Scientist: The target is Immunity protein 7, with this sequence: MSRKLFDGEVWVHYGQIYVESGGQHLDLQESFAGQRNGLLGAAERGGLFLITGLHTGEVGFTVELHEQAPPVDDTWEEIVEASYQPLGDVELVCWGGEGSWPLDLDGFEYRARYHAVRMDEANDLDTRAADEPLVDRYLLQFWPAPPAPDRVLKQSSENAAYWHSTVGS

The starting design is a 77-residue minibinder: MDREAVRKAVEFFSKLVDNAPPNIAAYIFYNTASGRLLMKYLYRKFGEEFPEKLRAVKSDEEIVKLMRESLREVKAQ

Folding the sequences together gives this model.
């Protein structure tokens, strides 16, 4: 069984949006430290640093809560996973706090699966005006699971390849 | 909100916007925890008008201009 915790358009700026808990502020380098993937930064406790293809404007964004790992939907172009445990009330948050939405997650250990489509097109566009069609879309799924290393399950775009190449030893 | 951390951020970013190239200042704003702390403080300080100004930023030069203006206003109070 699953339910949507959020579904709509969200503003991104500098290609960034976050899942935060307990009032924290995430840092790019710290969020991706020791990870293999460059899209879903989970290395700072209680937070997820999310990379988007679009630099500035609204992207499509859906957050789901599942009771167990959903089937991998390979119609998405990018798929990554990391572990996540909230440190308090959870929010989906824009860079400067210009938008925030509560996410109904308890304090469990979760696996997070982050999906993207059309990141290259959005990156080429750079900035999307409100009256233009949506380009890139994202899906973030959570389910209870013990902690495990992050993973890249699928990589199709040049934009994602770039970000994955920026993380490493 | 930690008052000392905010004070340090205001001082640091005031010097940064006056002395660094725009691309360097913008990079530090967008990618560090102290940049995000400052931006949340400015949101609370200047209210509803500030998010609309931020949404209108399209370049490193524009974010630096916005930050310089905002920080000068904070210091004048």
């Amino acid at each position: 069984m699953s339910r949507k915790l959020f579904d709509g358009e969200v503003w991104v700026h500098y290609g960034q949006i976050y899942v935060e808990s307990g009032g924290q502020h995430l840092d790019l380098q710290e969020s991706f430290a020791g990870q293999r993937n460059g899209l879903l930064g989970a290395a700072e406790r209680g937070g997820l640093f999310l990379i988007t293809g679009l630099h500035t404007g609204e992207v499509g964004f859906t957050v789901e809560l599942h009771e167990q790992a959903p089937p991998v939907d390979d119609t998405w172009e990018e798929i990554v996973e990391a572990s996540y445990q909230p440190l308090g009330d959870v929010e989906l948050v824009c860079w400067g706090g210009e938008g925030s939405w509560p996410l109904d997650l308890d304090g469990f250990e979760y696996r997070a699966r982050y999906h993207a489509v059309r990141m290259d097109e959005a990156n080429d566009l750079d900035t999307r005006a409100a009256d233009e069609p949506l380009v890139d879309r994202y899906l973030l799924q959570f389910w209870p699971a013990p902690p495990a290393p992050d993973r890249v399950l699928k990589q199709s775009s040049e934009n994602a390849a770039y970000w994955h190449s920026t993380v490493g030893s | 909100m930690d008052r000392e951390a905010v004070r340090k951020a205001v001082e640091f970013f005031s010097k940064l916007v006056d002395n660094a190239p725009p691309n360097i200042a913008a990079y530090i704003f967008y990618n560090t925890a102290s940049g995000r702390l400052l931006m949340k403080y400015l949101y609370r300080k200047f209210g509803e008008e500030f998010p609309e100004k931020l949404r209108a930023v399209k370049s490193d030069e524009e974010i630096v201009k916005l930050m310089r203006e905002s920080l000068r206003e904070v210091k004048a109070q």

How does it sit on the target?

Colleague: It lays helices across the target's strands and loops. From binder helix 2, Tyr30 rests against target His13, Tyr14 and Trp95, while Asn31 hydrogen-bonds to target Gln16 and the Leu28 backbone. From helix 3, Arg36 and Lys40 form salt bridges with target Glu20, Met39 touches target Trp95, and Tyr43 lies over target Gly97 and Glu98. Helix 4 sets Leu54 against target His13 and Trp95, and Arg55 against target Trp11. All the structures and binding effects here are computed, and would need experiments to confirm them.

Scientist: Is the Arg36Met variant a poorer binder than the starting design?

Colleague: Yes, it is predicted to be poorer. Binder Arg36 pairs with target Glu20, lies against Tyr18 and Trp95, and hydrogen-bonds to the Trp95 backbone. Methionine keeps a long nonpolar chain but has neither the charge nor the hydrogen-bond donors, which probably explains the loss. The variant has no reliable modelled pose in which to check that.

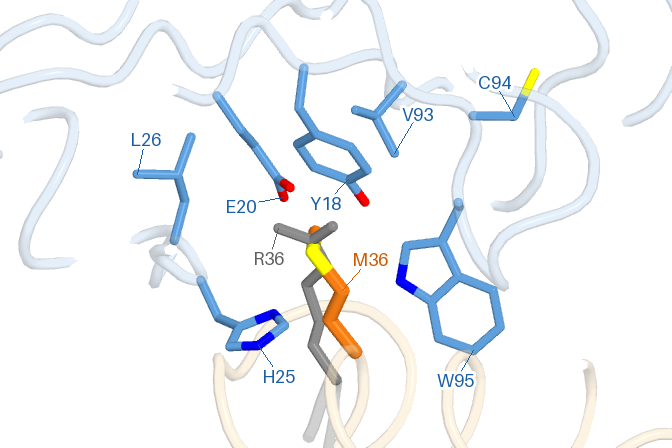
Arg36Met near target Tyr18, Glu20 and Trp95, with the old side chain gray, the new one orange and target residues blue. Only one of the repeated predictions is pictured each time, with dashes for its possible hydrogen bonds; some don't hold up in repeat predictions, and the text doesn't count them.

Scientist: Does Arg55Val render the binder less effective?

Colleague: Yes, less effective, according to the prediction. Binder Arg55 lies against target Trp11, and arginine's long chain and flat, charged tip suit an aromatic ring. A short, branched valine may be a poor substitute, though its placement is uncertain. The starting design remains the current lead.

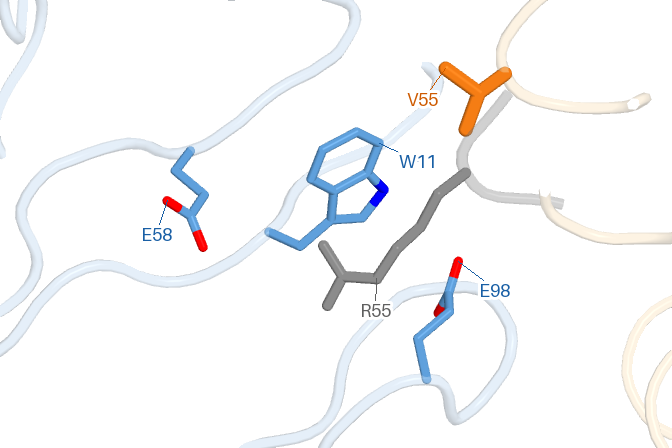
Arg55Val with target Trp11, Glu58 and Glu98.

Scientist: How would you describe the impact of Phe29Asn on binding?

Colleague: Negligible, as modelled. Phe29, in binder helix 2, only grazes target Trp95, whereas asparagine rests against it. Elsewhere, binder Leu54 gains contact with target Glu98, and binder Tyr30 loses its hydrogen bond and packing with target His13. These shifts may offset each other, and the edit is not kept.

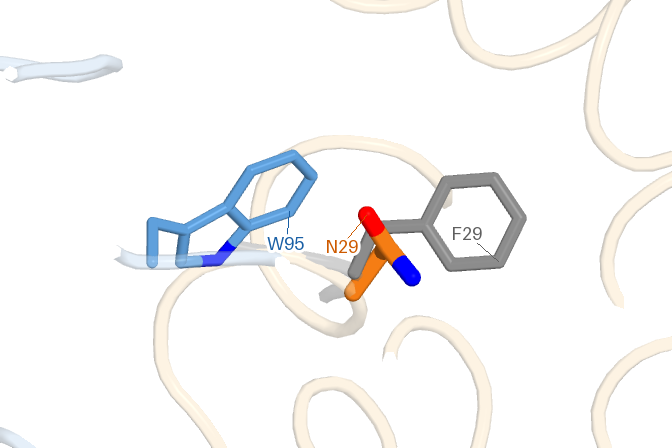
Phe29Asn beside target Trp95.

Scientist: Is the Lys58Arg variant a stronger binder than the current lead?

Colleague: Yes, it is predicted to be stronger. Lys58, in a binder loop, hardly reaches target Thr127, but arginine settles against it, and binder Arg36 gains contact with target His25. The charge is unchanged, so the benefit may come from arginine's broader tip meeting the target loop. This variant becomes the current lead.

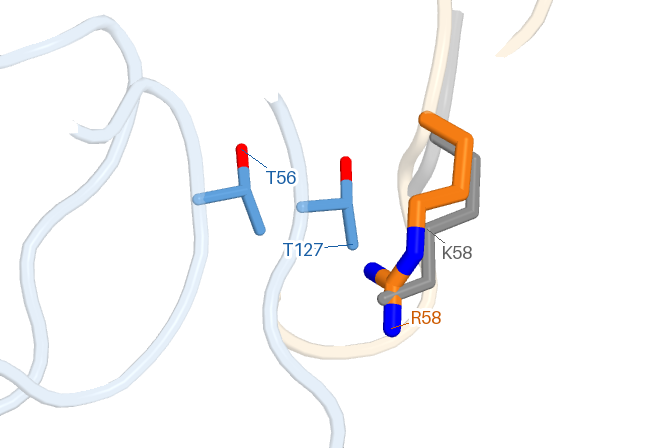
Lys58Arg with target Thr56 and Thr127.

Scientist: In which direction does Tyr30Trp push binding?

Colleague: Sharply downward, in the prediction. Binder Tyr30 fits among target His13, Tyr14 and Trp95, hydrogen-bonding to His13 and, through its backbone, to Trp95. No dependable pose emerges with tryptophan. My inference is that its larger double ring cannot be accommodated among those target rings.

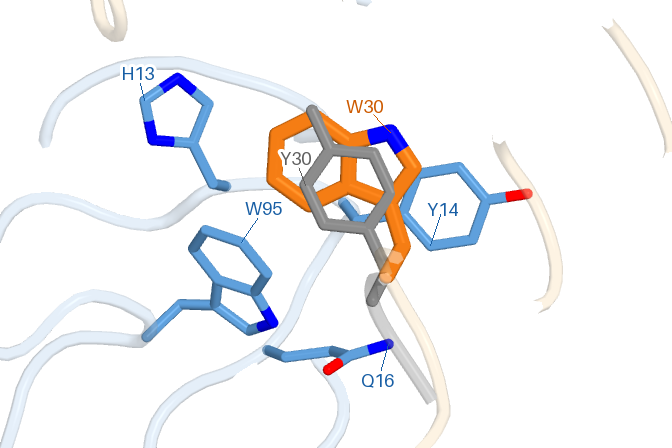
Tyr30Trp among target His13, Tyr14, Gln16 and Trp95.

Scientist: Is the Phe29Ile variant a poorer binder than the current lead?

Colleague: No, it is computed to be equivalent. In the current lead, binder Phe29 contacts target Trp95, and isoleucine does likewise, so an aromatic ring seems unnecessary here. Binder Ile63 also comes against that tryptophan, without evident benefit. Phenylalanine stays.

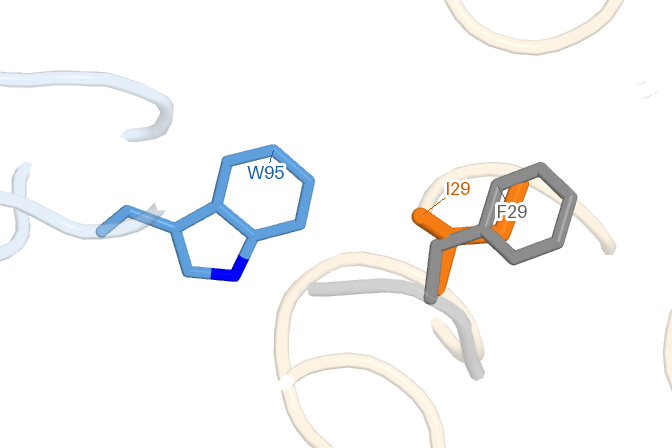
Phe29Ile beside target Trp95.

Scientist: Does Val57Thr make the binder less effective?

Colleague: Yes, it is expected to be far less effective. Val57, in a binder loop, touches target His13. Threonine has nearly the same shape but replaces a methyl group with a hydroxyl, which can be costly if buried without a partner. That is only a possibility, since the variant cannot be placed on the target with confidence.

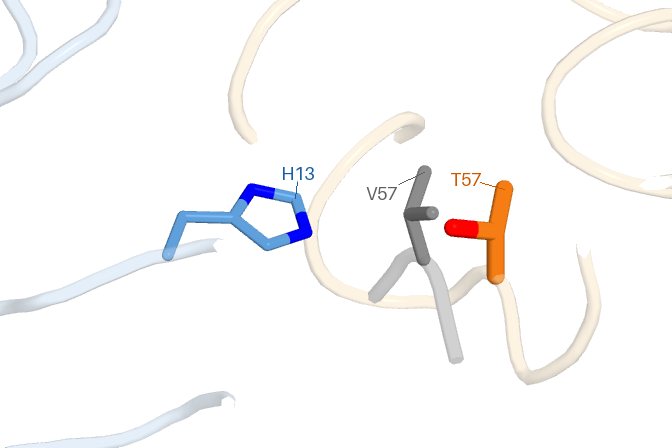
Val57Thr next to target His13.

Scientist: What impact does Met39Gly have on binding?

Colleague: A strongly positive one, as predicted. Met39, in binder helix 3, presses against target Trp95, while glycine only brushes Trp95 and Gly96. Binder Lys40 now reaches target Gly96, although target His13 loses its hydrogen bond with binder Tyr30 and its contact with binder Val57. Glycine usually destabilizes a helix, but removing the side chain may let this one sit more comfortably against the target loop. The edit joins Lys58Arg in the current lead.

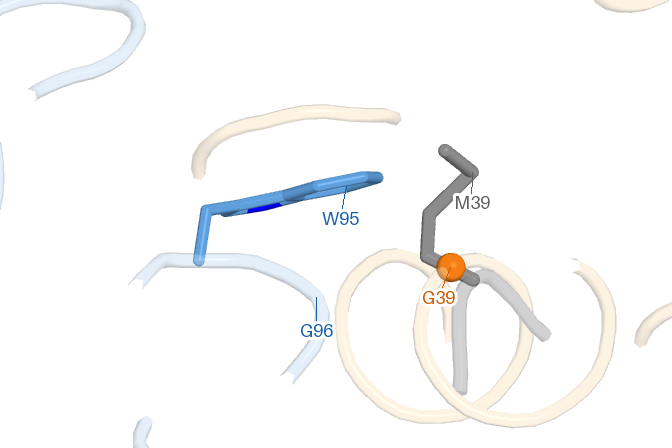
Met39Gly with target Trp95 and Gly96.

Scientist: Does the Tyr43Phe variant bind more strongly than that new lead?

Colleague: No, their predicted binding is equivalent. Either ring lies over target Gly97 and Glu98, where glycine leaves the backbone open to a flat side chain. Binder Tyr43's original hydrogen bond to the target Glu98 backbone is already absent in this lead, so the hydroxyl probably adds little. Tyrosine is retained.

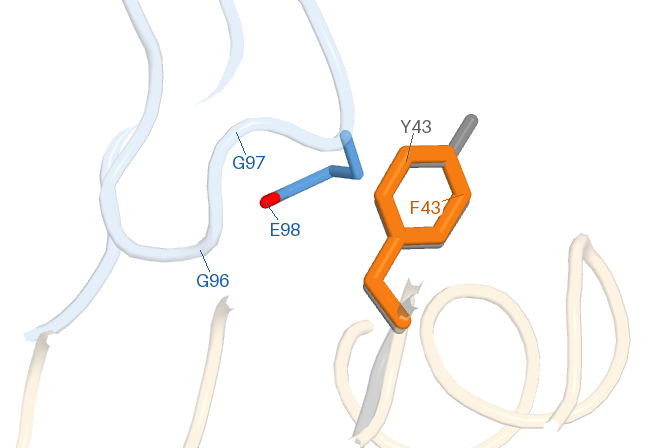
Tyr43Phe with target Gly96, Gly97 and Glu98.

Scientist: Which way does Phe29Tyr move binding?

Colleague: Nowhere; predicted binding stays put. Tyrosine contacts target Trp95 just as phenylalanine does, and its added hydroxyl finds no hydrogen-bond partner on the target. This binder position appears tolerant of both size and polarity, and the current lead is unchanged.

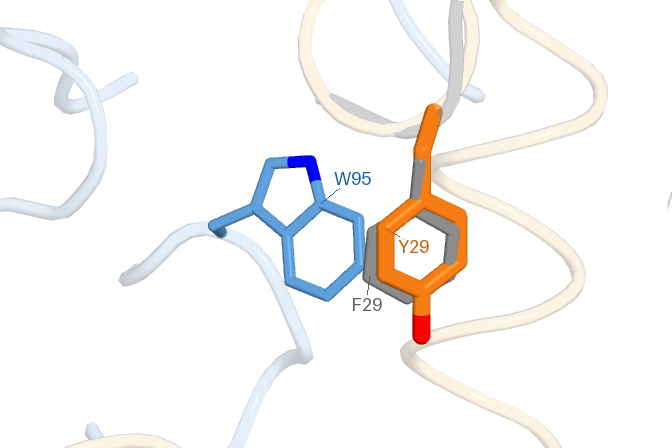
Phe29Tyr beside target Trp95.

Scientist: Is the Gly39Lys variant a poorer binder than the current lead?

Colleague: Yes, far poorer in the prediction, with no trustworthy pose. Binder Gly39 leaves room beside target Trp95 and Gly96, and lysine would put a long, charged chain there. Methionine also fares much worse than glycine, so crowding is a plausible common cause, perhaps compounded here by burying a charge.

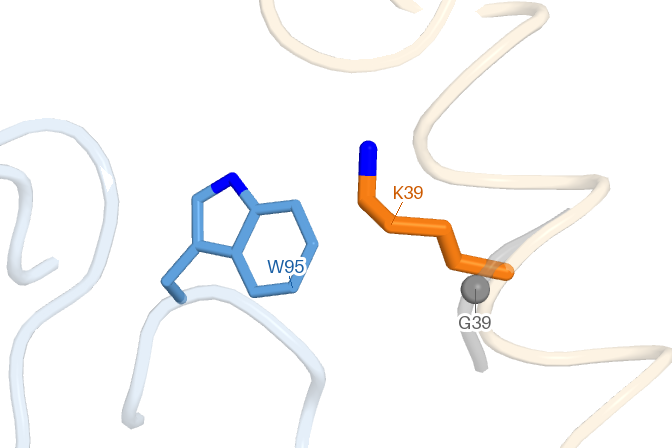
Gly39Lys next to target Trp95.

Scientist: Does Arg58His leave the binder less effective?

Colleague: Yes, less effective, as computed. Histidine still touches target Thr127, so the contacts alone don't explain the drop. Since arginine outperforms both lysine and histidine, its combination of reach and a flat, charged tip may be what suits this spot.

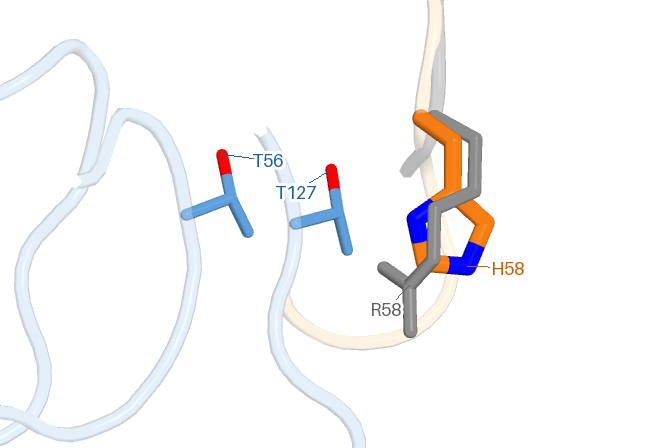
Arg58His with target Thr56 and Thr127.

Scientist: How would you describe the impact of Arg55Val, this time on the current lead?

Colleague: Strongly negative, the prediction says. Valine keeps contact with target Trp11, but the interface shifts elsewhere. Hydrogen bonds disappear between the binder Ala33 backbone and target Asp27, and between binder Lys40 and the target Gln24 backbone. Binder Tyr43 leaves target Gly97, touching Trp95 and hydrogen-bonding to Glu98. The shorter side chain may change how the whole binder sits, so arginine stays.

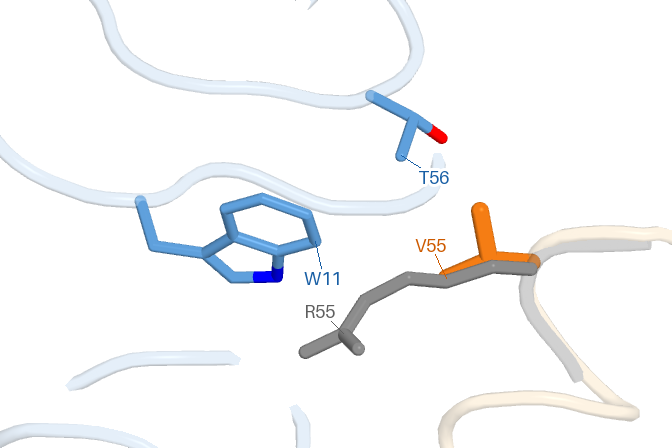
Arg55Val with target Trp11 and Thr56, the old binder laid onto the new pose.

Scientist: Is the Pro51Ala variant a stronger binder than the current lead?

Colleague: Yes, it is modelled as stronger. Both residues, in binder helix 4, touch target Glu98, so the contacts offer no explanation. Alanine favors helices and restores the backbone amide hydrogen that proline lacks, which might improve the local structure. The edit is carried forward with Met39Gly and Lys58Arg.

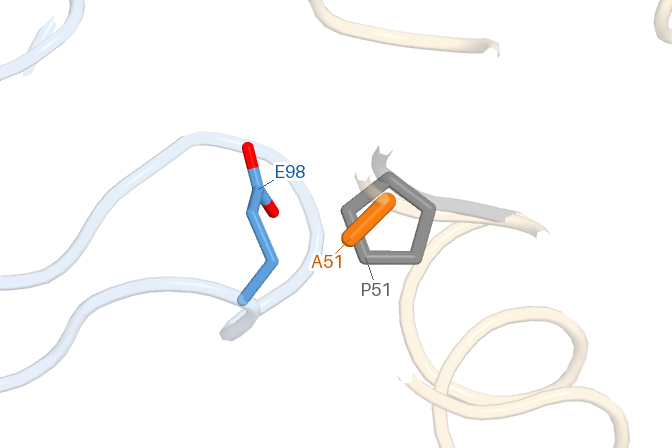
Pro51Ala beside target Glu98.

Scientist: In which direction does Tyr30Val push binding?

Colleague: Neither way; it is predicted to stay about level. Valine keeps the contact with target Tyr14 and the backbone hydrogen bond to Trp95, but gives up tyrosine's packing against His13 and Trp95. Target Tyr14 gains a hydrogen bond with binder Asp60 and loses contact with binder Asn31, while binder Ala33 and Arg36 part from target His25. The new bond may compensate, and the position seems to accept shrinking more readily than enlargement. The lead keeps tyrosine.

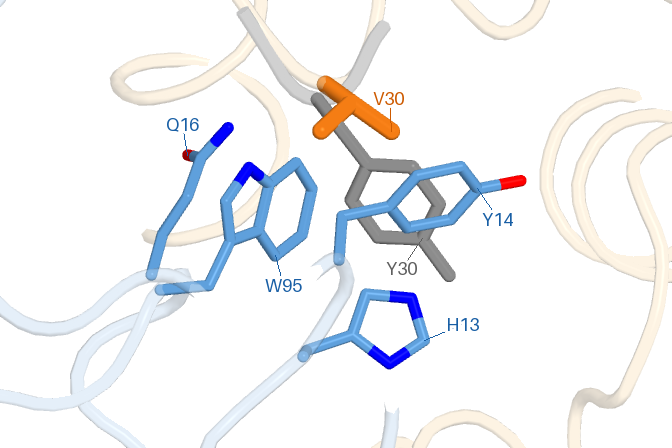
Tyr30Val among target His13, Tyr14, Gln16 and Trp95.

Scientist: With Pro51Ala in place, is the Tyr43Phe variant a poorer binder?

Colleague: No, it is again expected to be equivalent. Phenylalanine covers target Gly97 and Glu98 as tyrosine does, supporting the idea that the hydroxyl is dispensable. The edit is not adopted.

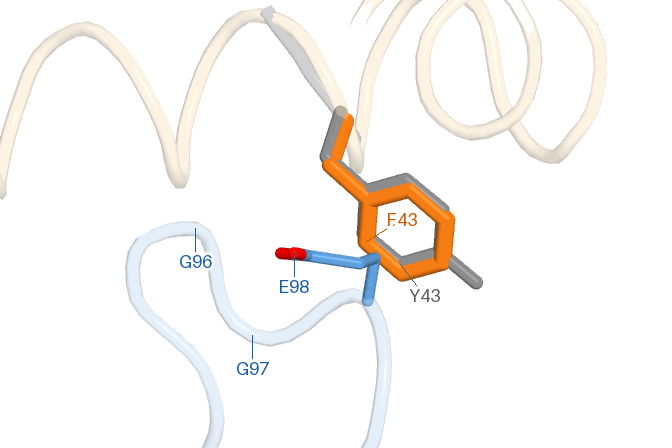
Tyr43Phe alongside target Gly96, Gly97 and Glu98.

Scientist: Does Arg55Phe render the binder less effective?

Colleague: Yes, much less effective, by prediction. Phenylalanine keeps contact with target Trp11 and also reaches His13, Thr56 and Glu98. However, binder Lys40 loses its salt bridge to target Glu20 and its hydrogen bond to the Gln24 backbone, and binder Ala33 loses its backbone bond to target Asp27. As with valine, replacing arginine seems to disturb polar contacts along helix 3, and extra local packing does not make up for it.

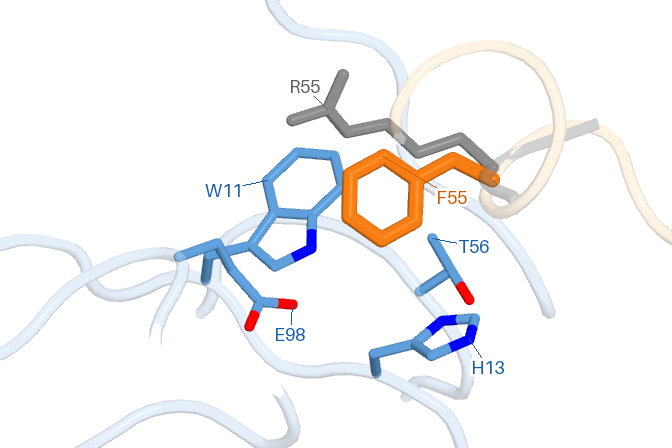
Arg55Phe with target Trp11, His13, Thr56 and Glu98, the old binder laid onto the new pose.

Scientist: Which design comes out best overall?

Colleague: The one carrying Met39Gly, Pro51Ala and Lys58Arg. It is predicted to bind far better than the start, and its interface is modelled with confidence. Its sequence is: MDREAVRKAVEFFSKLVDNAPPNIAAYIFYNTASGRLLGKYLYRKFGEEFAEKLRAVRSDEEIVKLMRESLREVKAQ

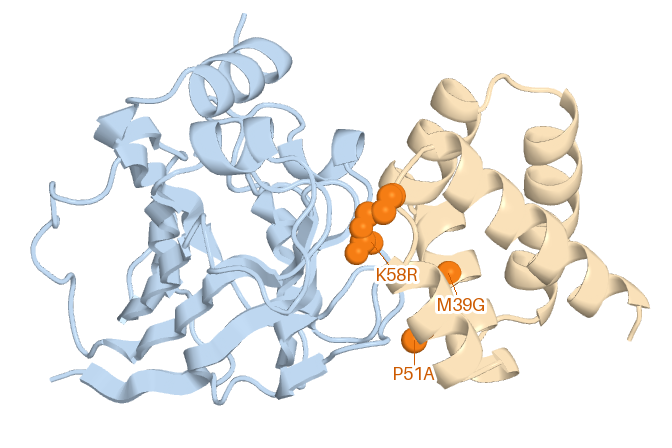
The final complex, with the target pale blue, the binder pale orange and the side chains that differ from the start as orange spheres.

Scientist: What does this target want from a binder, then?

Colleague: The predictions favor a binder that surrounds target Trp95 without crowding it, while keeping its polar contacts. That means arginine at binder position 36, reaching target Glu20 and Trp95, arginine at 55 against target Trp11, and arginine at 58 against target Thr127. They favor glycine at binder position 39 and alanine over proline at 51. Binder Asn31, Ala33, Leu37, Lys40 and Leu54 also carry the modelled interface, although no variant tests them directly.

There is latitude at binder position 29, where asparagine, isoleucine and tyrosine each match phenylalanine, at 43, where either ring serves, and at 30, where valine matches tyrosine. The predictions argue against methionine at 36 and histidine at 58, and most strongly against long side chains at 39, tryptophan at 30, threonine in place of valine at 57, and valine or phenylalanine at 55.